# A nanobody against a Lar family restriction alleviation protein

A surface that mixes aliphatic side chains with charges of both signs sets a binder two tasks: covering nonpolar carbon, and finding partners for any polar groups it takes away from water. The site considered here, on the Lar family restriction alleviation protein from Ruminococcus, is such a surface, made mainly of a helix and a nearby loop.

The target sequence: MKWLDNLASIKQLHKAGKCPYCGQENTDYRLLEISSGKGYGDVWCNDCKKPFHISRIEVSETDIREKQLPPELKY

The starting nanobody: QVQLQESGGGLVQAGGSLRLSCAASGRTFILDTMGWFRQAPGKEREFVTAINIGDGSTNYADSVKGRFTISRDNAKNTAYLQMNSLKPEDTAVYYCAGSLIDADSREDEYHYWGQGTQVTVSS

The predicted pose of the binder on its target:
């Protein structure tokens, strides 16, 4: 999984980290709650337009980050 | 990084019991799920069981329900697989797996893998 370090960084540091494709730090993420303690999200690179969907993840209130997905992401 | 190391495998008579351990080290607090898979000779690796680290919920393959129990010691970052009423068809290499998400039985949802421990059940 190319986004493994990014997912770990989101969980540990609340930061998306380096893009695994281009290596640039121009990345972002969102995490949204579905139910108490459970959520989903996305992480992406703004330079490469490559995203990764994060399904079924444990979240706390401090983990939540609301953001609109950029329209040009290449899922 | 997370590293997983299994232990407790061995040779046991049918009807016997074994307890496997999976010690997690490194950034273990990022794991949402720990689980067990197994691979018998000539077969694809298959799901056995998993436990969610946060809420303690468990999921079992039908073939092991009622005989196997997964548990976790959060203080030790260790998952356990208690295997009772063992059958020759339980013979396999057992792999510990860890996931950054609330994974279920799909192998591709698991991101960290141990090297495996052999369990052999003689008739």
């Amino acid at each position: 999984m190319k986004w493994l370090d990014n997912l770990a960084s989101i969980k540990q540091l609340h930061k998306a980290g380096k893009c695994p494709y281009c290596g640039q730090e121009n990345t972002d993420y969102r995490l949204l709650e579905i139910s108490s303690g459970k959520g989903y999200g996305d992480v992406w690179c703004n330079d490469c337009k490559k995203p990764f969907h994060i399904s079924r993840i444990e979240v706390s209130e401090t983990d939540i980050r609301e953001k609109q997905l950029p329209p040009e992401l290449k899922y | 990084q997370v590293q997983l190391q299994e232990s407790g495998g061995g040779l046991v008579q049918a009807g016997g019991s074994l307890r496997l351990s999976c010690a997690a080290s490194g950034r273990t607090f990022i794991l949402d799920t720990m689980g067990w898979f197994r691979q018998a000779p000539g077969k694809e690796r298959e799901f056995v069981t998993a436990i969610n680290i946060g809420d303690g919920s468990t999921n079992y393959a039908d073939s092991v329900k009622g005989r196997f129990t997964i548990s976790r010691d959060n203080a030790k970052n260790t998952a356990y697989l208690q295997m009772n009423s063992l059958k020759p068809e339980d013979t396999a290499v057992y792999y510990c797996a860890g996931s950054l998400i609330d994974a279920d039985s799909r192998e591709d949802e698991y991101h960290y893998w141990g090297q495996g421990t052999q369990v052999t059940v003689s008739s």

All structures and outcomes below come from prediction, and none reflects a measured affinity. Residues are numbered sequentially along each chain, not by an antibody scheme. Each mutant is made from the running best and compared with it. At first that is the starting nanobody, which the model cannot place on the target with confidence.

## The three binding loops

Replacing Asp32 with His in CDR1 gives a mutant that comes out behind in the prediction. A negative carboxylate becomes a larger, mostly neutral ring, but neither design has a reliable binding mode, so contacts cannot explain the difference. Asp32 stays.

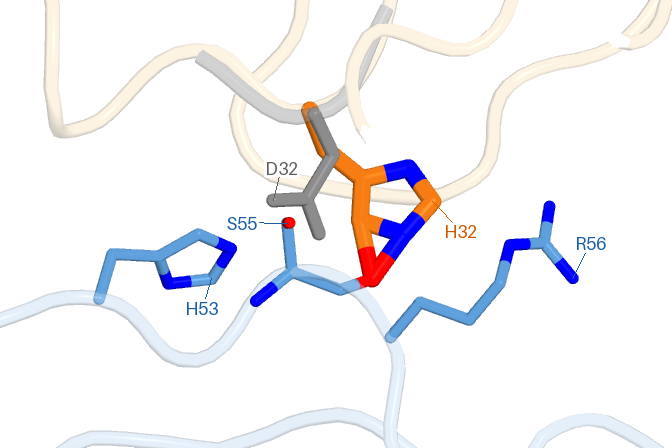
Asp32 to His near target His53, Ser55 and Arg56, with the old binder laid onto the new pose, the old side chain in gray, the new one in orange and target residues in blue. In every panel, a dashed line is a polar contact in that particular model; the discussion ignores those that don't recur across predictions.

With Leu100 to Val in CDR3, predicted affinity decreases. Valine is also hydrophobic, but it is shorter and branches closer to the backbone. The complex remains too uncertain to show whether that matters, and leucine is kept.

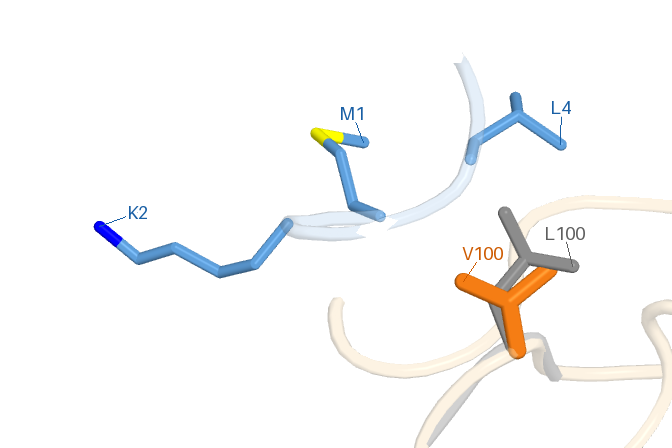
Leu100 to Val near target Met1, Lys2 and Leu4, with the old binder laid onto the new pose.

Next door in CDR3, Ile101 to Phe is expected to reduce affinity. The larger aromatic side chain does not settle the nanobody into a definite position, leaving no contacts to interpret. The starting design remains the running best.

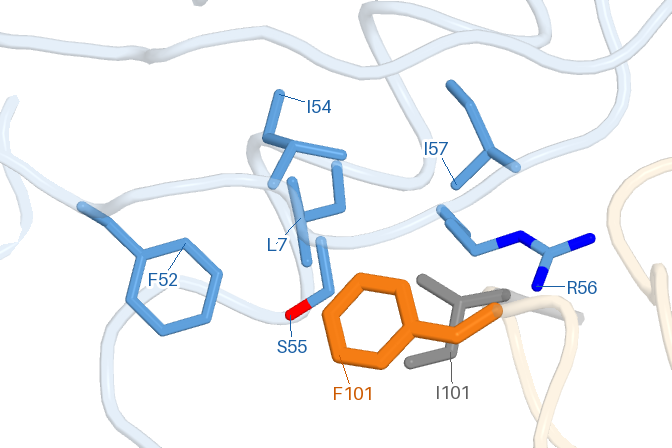
Ile101 to Phe with target Leu7, Phe52 and Ile54 through Ile57.

Asp55 to Gly in CDR2 comes out ahead in the prediction and becomes the running best. The model now places the nanobody, with CDR1 and CDR3 meeting the target's helix and its loop around Arg56. Gly55 itself makes no consistent contact, so the benefit is probably indirect: removing a negative charge or allowing more backbone conformations may help CDR2 fit.

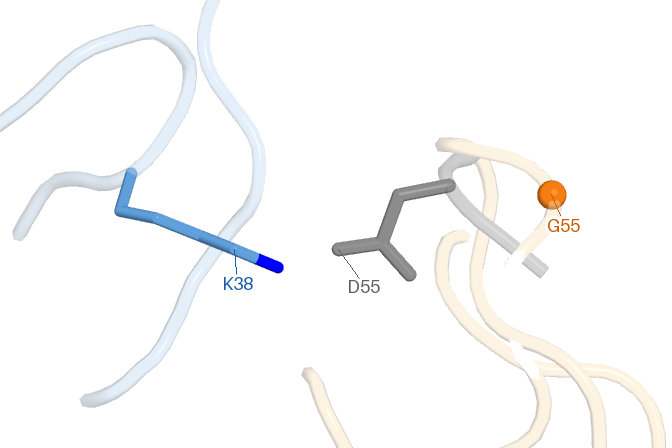
Asp55 to Gly with target Lys38.

## CDR1 and CDR3 along the target helix

Changing Arg27 to Asn in CDR1 makes predicted affinity much lower. In the running best, Arg27 lies against target Gln12 and hydrogen-bonds to it, whereas the mutant has no dependable placement. Asparagine can also form hydrogen bonds, but it may be too short to do so here. The replacement is dropped.

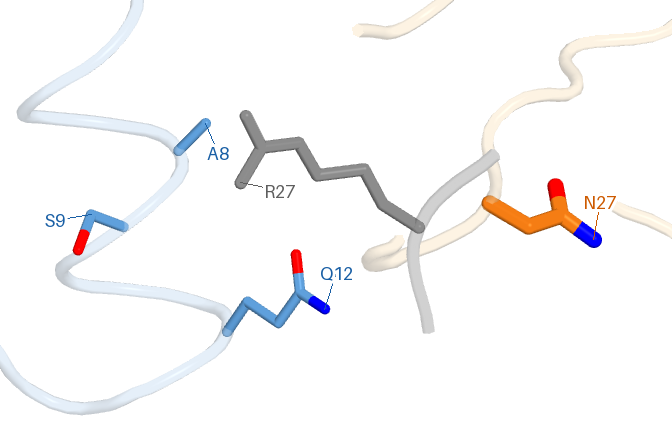
Arg27 to Asn with target Ala8, Ser9 and Gln12.

A mutant combining Thr28 to Ala and Asp32 to Trp in CDR1 with Ala103 to Gly in CDR3 is far less likely to bind, by the model. Beforehand, Thr28 only grazes target Gln12, as Ala103 does target Arg56. Asp32 does more, forming a salt bridge with target Lys11 while resting against target Glu58 and hydrogen-bonding to its backbone. Trading that carboxylate for a bulky indole could be why the binding mode becomes uncertain, but the three effects cannot be separated. None of the replacements is kept.

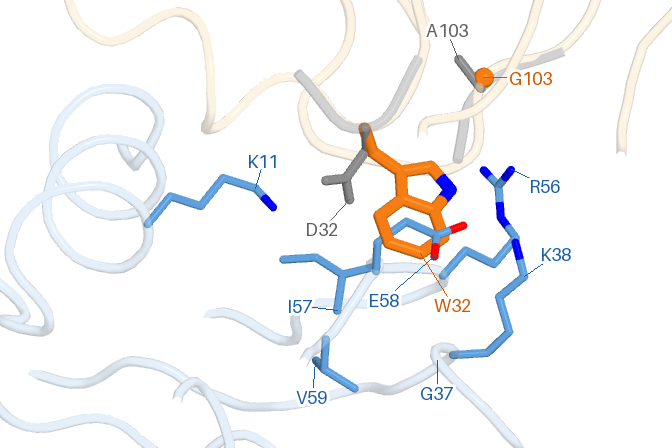
Asp32 to Trp and Ala103 to Gly, laid onto the earlier design's pose, with target residues including Lys11, Lys38, Arg56 and Glu58.

When Phe29 to Trp and Asp32 to His in CDR1 accompany Leu100 to Arg in CDR3, predicted affinity decreases sharply. All three original residues meet the target helix: Phe29 lies over Ala8, Lys11 and Gln12, Asp32 pairs with Lys11, and Leu100 nestles among Leu4, Leu7, Ala8 and Lys11. The mutant enlarges a ring, removes a negative charge and brings a positive one to a largely nonpolar patch beside a lysine. Any of these could explain why the model can no longer place it, and all are discarded.

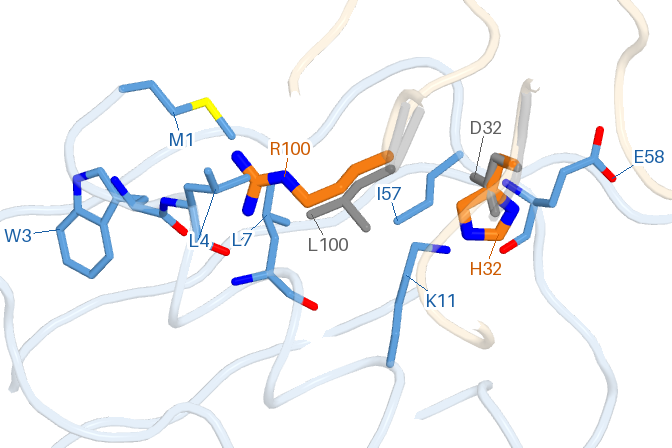
Asp32 to His and Leu100 to Arg, laid onto the earlier design's pose, with target residues including Leu4, Leu7, Lys11 and Glu58.

Arg27 to His in CDR1 comes out far behind in the prediction. The arginine's hydrogen bond and packing with target Gln12 give way to a poorly defined complex. In this version of the nanobody, a compact, mostly neutral ring apparently cannot stand in for the long, charged side chain, and the running best is unchanged.

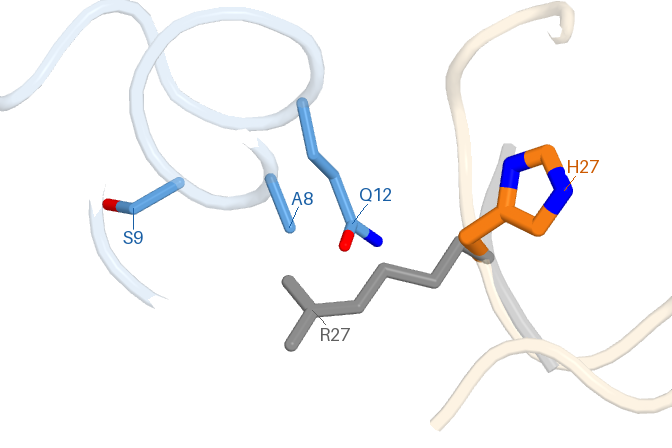
Arg27 to His, laid onto the earlier design's pose, with target Ala8, Ser9 and Gln12.

At the neighbouring CDR1 position, Thr28 to Val is expected to reduce affinity greatly. Threonine only brushes target Gln12, and valine is nearly the same shape, with a methyl in place of the hydroxyl. Even so, the mutant loses its defined placement and is set aside. The contacts do not account for so large an effect.

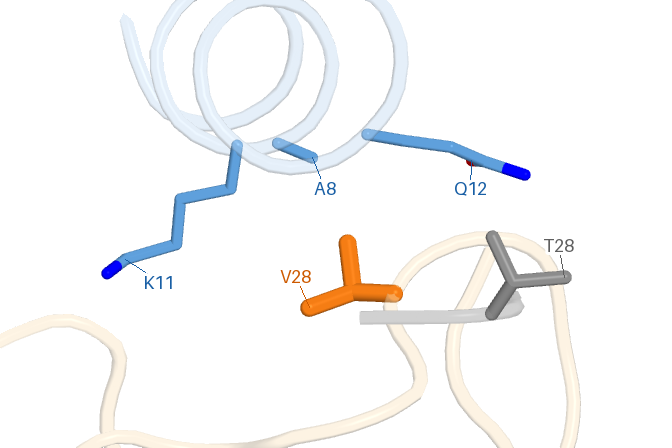
Thr28 to Val, laid onto the earlier design's pose, with target Ala8, Lys11 and Gln12.

For Leu100 to Gln in CDR3, predicted affinity is much lower. Leucine sits against target Leu4, Leu7, Ala8 and Lys11, while the glutamine mutant finds no convincing fit. An amide is costly to remove from water without hydrogen-bond partners, and this mostly aliphatic patch probably offers too few. Leu100 stays.

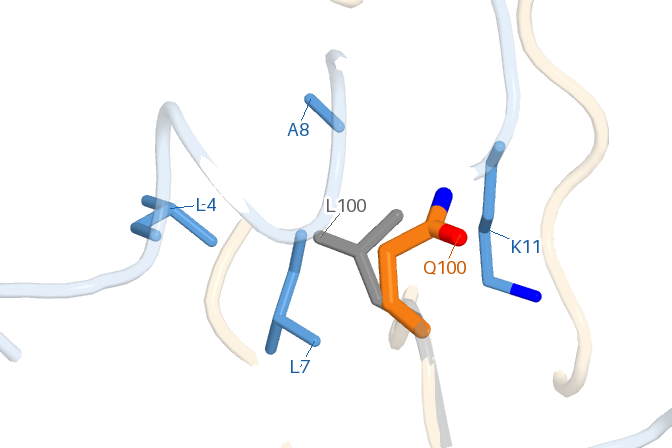
Leu100 to Gln, laid onto the earlier design's pose, with target Leu4, Leu7, Ala8 and Lys11.

His111 to Leu, near the end of CDR3, leaves the nanobody far less likely to bind, by the model. Histidine rests against target Leu4, where another leucine might seem a natural partner, yet the mutant's position becomes uncertain. The flat ring may fit better or help shape CDR3, though the contact alone does not settle this. Histidine is retained.

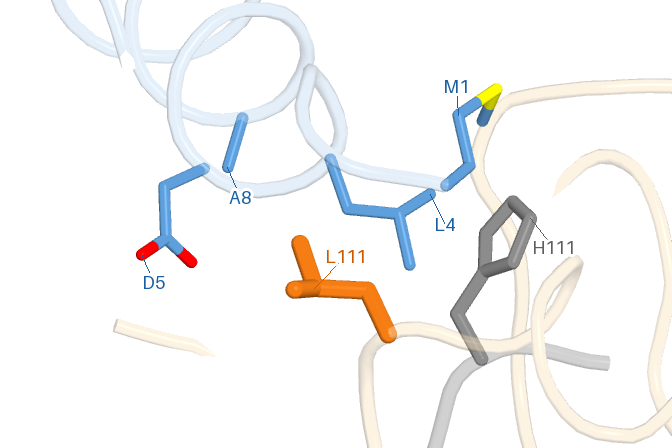
His111 to Leu with target Met1, Leu4, Asp5 and Ala8.

With Asp32 to Gln in CDR1, predicted affinity decreases steeply. Glutamine could in principle hydrogen-bond to the backbone of target Glu58, but it is longer than aspartate and cannot form the salt bridge with target Lys11. No reliable complex emerges. Because this replacement comes alone, it suggests that the charge or short reach of Asp32 matters, and aspartate stays.

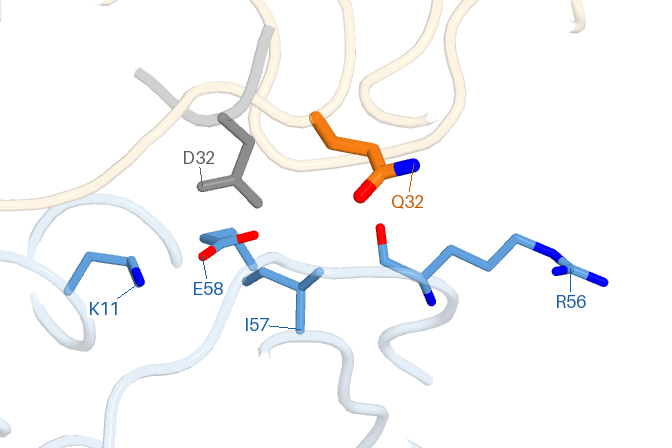
Asp32 to Gln with target Lys11, Arg56, Ile57 and Glu58.

Leu100 to Asp in CDR3 comes out far behind in the prediction. A carboxylate might pair with target Lys11, but it would also face target Leu4, Leu7 and Ala8, and the model finds no settled arrangement. As with glutamine, the likely cost is a polar group where hydrocarbon fits. The running best still differs from the start only by Gly55.

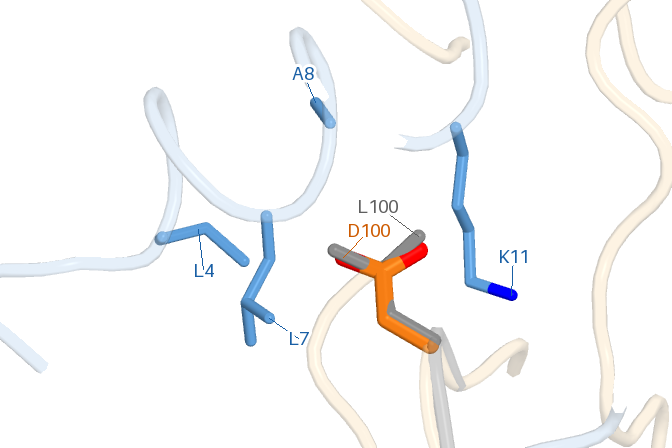
Leu100 to Asp, laid onto the earlier design's pose, with target Leu4, Leu7, Ala8 and Lys11.

## The target loop from Arg56 to Glu58

Asp102 to Leu in CDR3 is expected to enhance affinity and is carried forward. Aspartate forms a salt bridge with target Lys38, but it also sits close to the like charge of target Glu58. Leucine gives up the salt bridge and lies against target Lys38, Arg56, Ile57 and Glu58, while its backbone keeps the hydrogen bonding to Arg56. Relief of repulsion and broader nonpolar contact plausibly outweigh the lost ion pair. Lysine and arginine have long carbon stems, so even a charged surface can suit a hydrophobic partner.

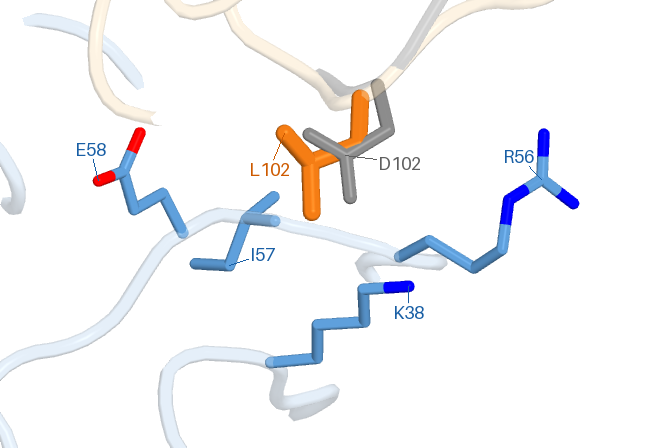
Asp102 to Leu with target Lys38, Arg56, Ile57 and Glu58.

On changing Ile53 to Thr in CDR2, predicted affinity increases. Isoleucine has no lasting contact with the target, and threonine only just reaches target Glu58. However, the backbone of the neighbouring binder residue, Gly54, gains a hydrogen bond to that glutamate. The smaller, more polar side chain may let CDR2 approach more closely. Thr53 joins Gly55 and Leu102 in the running best.

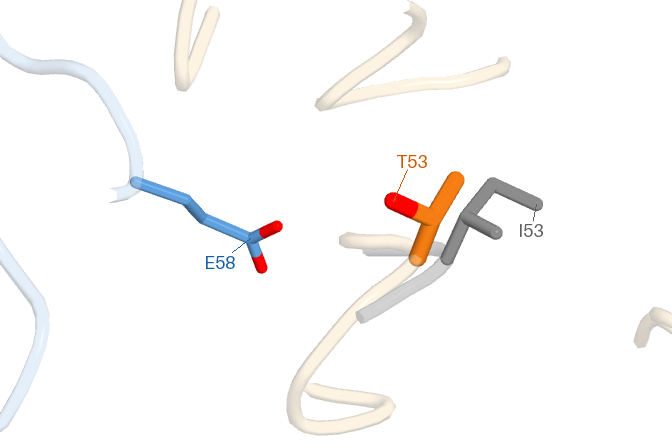
Ile53 to Thr with target Glu58.

## The helix face from Gln12 to Leu4

Arg27 to His and Thr28 to Ala in CDR1, together with Asp104 to Thr in CDR3, give a mutant whose predicted affinity is higher. All three are carried forward. His27 lies against target Gln12 and hydrogen-bonds to it, as arginine does. Position 28 has no persistent contact before or after, and position 104 stays in marginal contact with target Arg56.

These nearly unchanged contacts do not explain the gain, and no single replacement can take the credit. Histidine at 27 comes out far behind when tried alone on an earlier running best, so its effect seems to depend on context, whether the accompanying replacements or the presence of Leu102 and Thr53.

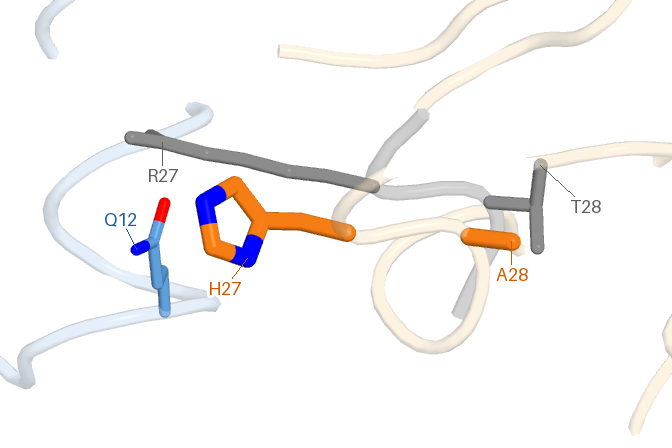
Arg27 to His and Thr28 to Ala with target Gln12.

Ile30 to Pro in CDR1 makes the nanobody much less likely to bind, by the model. Isoleucine covers target Ala8, Lys11 and Gln12, and its backbone hydrogen-bonds to Lys11. Proline holds no regular contact with the target.

The disturbance also spreads: the backbone hydrogen bonds from binder Gly54 to target Glu58 and from binder Leu100 to target Lys11 disappear. Binder Phe29 now meets Lys11, and binder Thr53 gains packing and a hydrogen bond with Glu58, but these evidently do not compensate. Proline's ring restricts the backbone and may reshape CDR1 enough to shift the interface. Ile30 is kept.

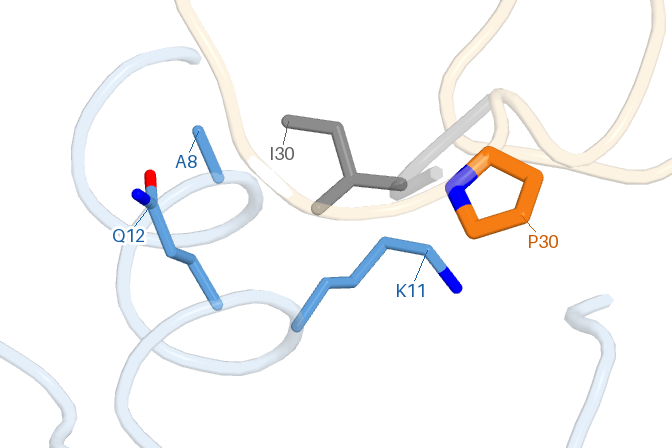
Ile30 to Pro with target Ala8, Lys11 and Gln12.

Leu100 to Trp in CDR3 is expected to reduce affinity greatly. Leucine fits against target Leu4, Leu7, Ala8 and Lys11, with a backbone hydrogen bond to Lys11, whereas the mutant cannot be placed with any certainty. Tryptophan is largely hydrophobic too, so its bulk and rigid shape are the likely problem. The replacement is not adopted.

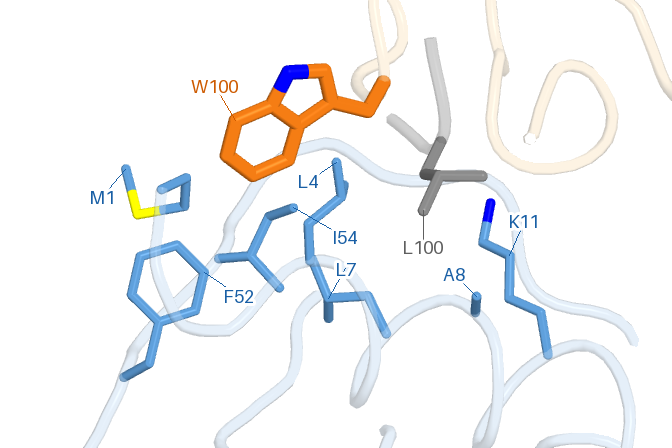
Leu100 to Trp with target residues including Leu4, Leu7, Ala8, Lys11, Phe52 and Ile54.

## The whole interface

The overall best design carries Arg27 to His, Thr28 to Ala, Ile53 to Thr, Asp55 to Gly, Asp102 to Leu and Asp104 to Thr. It comes out far ahead of the starting nanobody in the prediction, and its interface is modelled with confidence.

Its sequence: QVQLQESGGGLVQAGGSLRLSCAASGHAFILDTMGWFRQAPGKEREFVTAINTGGGSTNYADSVKGRFTISRDNAKNTAYLQMNSLKPEDTAVYYCAGSLILATSREDEYHYWGQGTQVTVSS

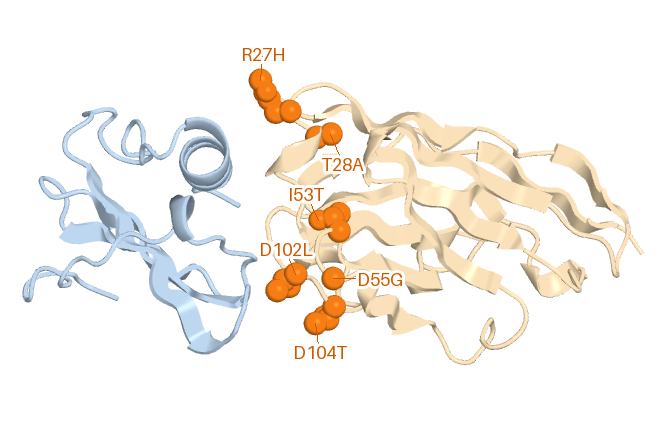
The whole final complex, with the target in pale blue, the binder in pale orange and the side chains that differ from the start as orange spheres.

Along the target helix, the predictions favor medium-sized aliphatic side chains. Binder Leu100 covers target Leu4, Leu7 and Ala8, binder Ile30 covers Ala8 and Gln12, and both touch Lys11 and hydrogen-bond to it through their backbones. A short acidic side chain at binder position 32 complements that lysine and also reaches the backbone of target Glu58, despite the like charge nearby. Around these, binder His111 meets target Leu4, while binder Phe29 and a hydrogen-bonding residue at 27 meet target Gln12. Arginine serves at 27, as does histidine in the final context.

At the target loop, the predictions favor leucine over aspartate at binder position 102, with its side chain against target Lys38, Arg56 and Ile57 and its backbone bonded to Arg56. Binder Glu109 adds a salt bridge to the same arginine, although no mutant tests it. In CDR2, the smaller Thr53 and Gly55 are preferred on either side of Gly54, whose backbone bonds to target Glu58.

The replacements to avoid, by the model, are shorter, polar, charged or much bulkier residues at 100, loss of the carboxylate at 32, and proline at 30. Added hydrophobicity is no general remedy: leucine raises predicted affinity at 102, but leucine at 111 and valine at 28 each lower it sharply.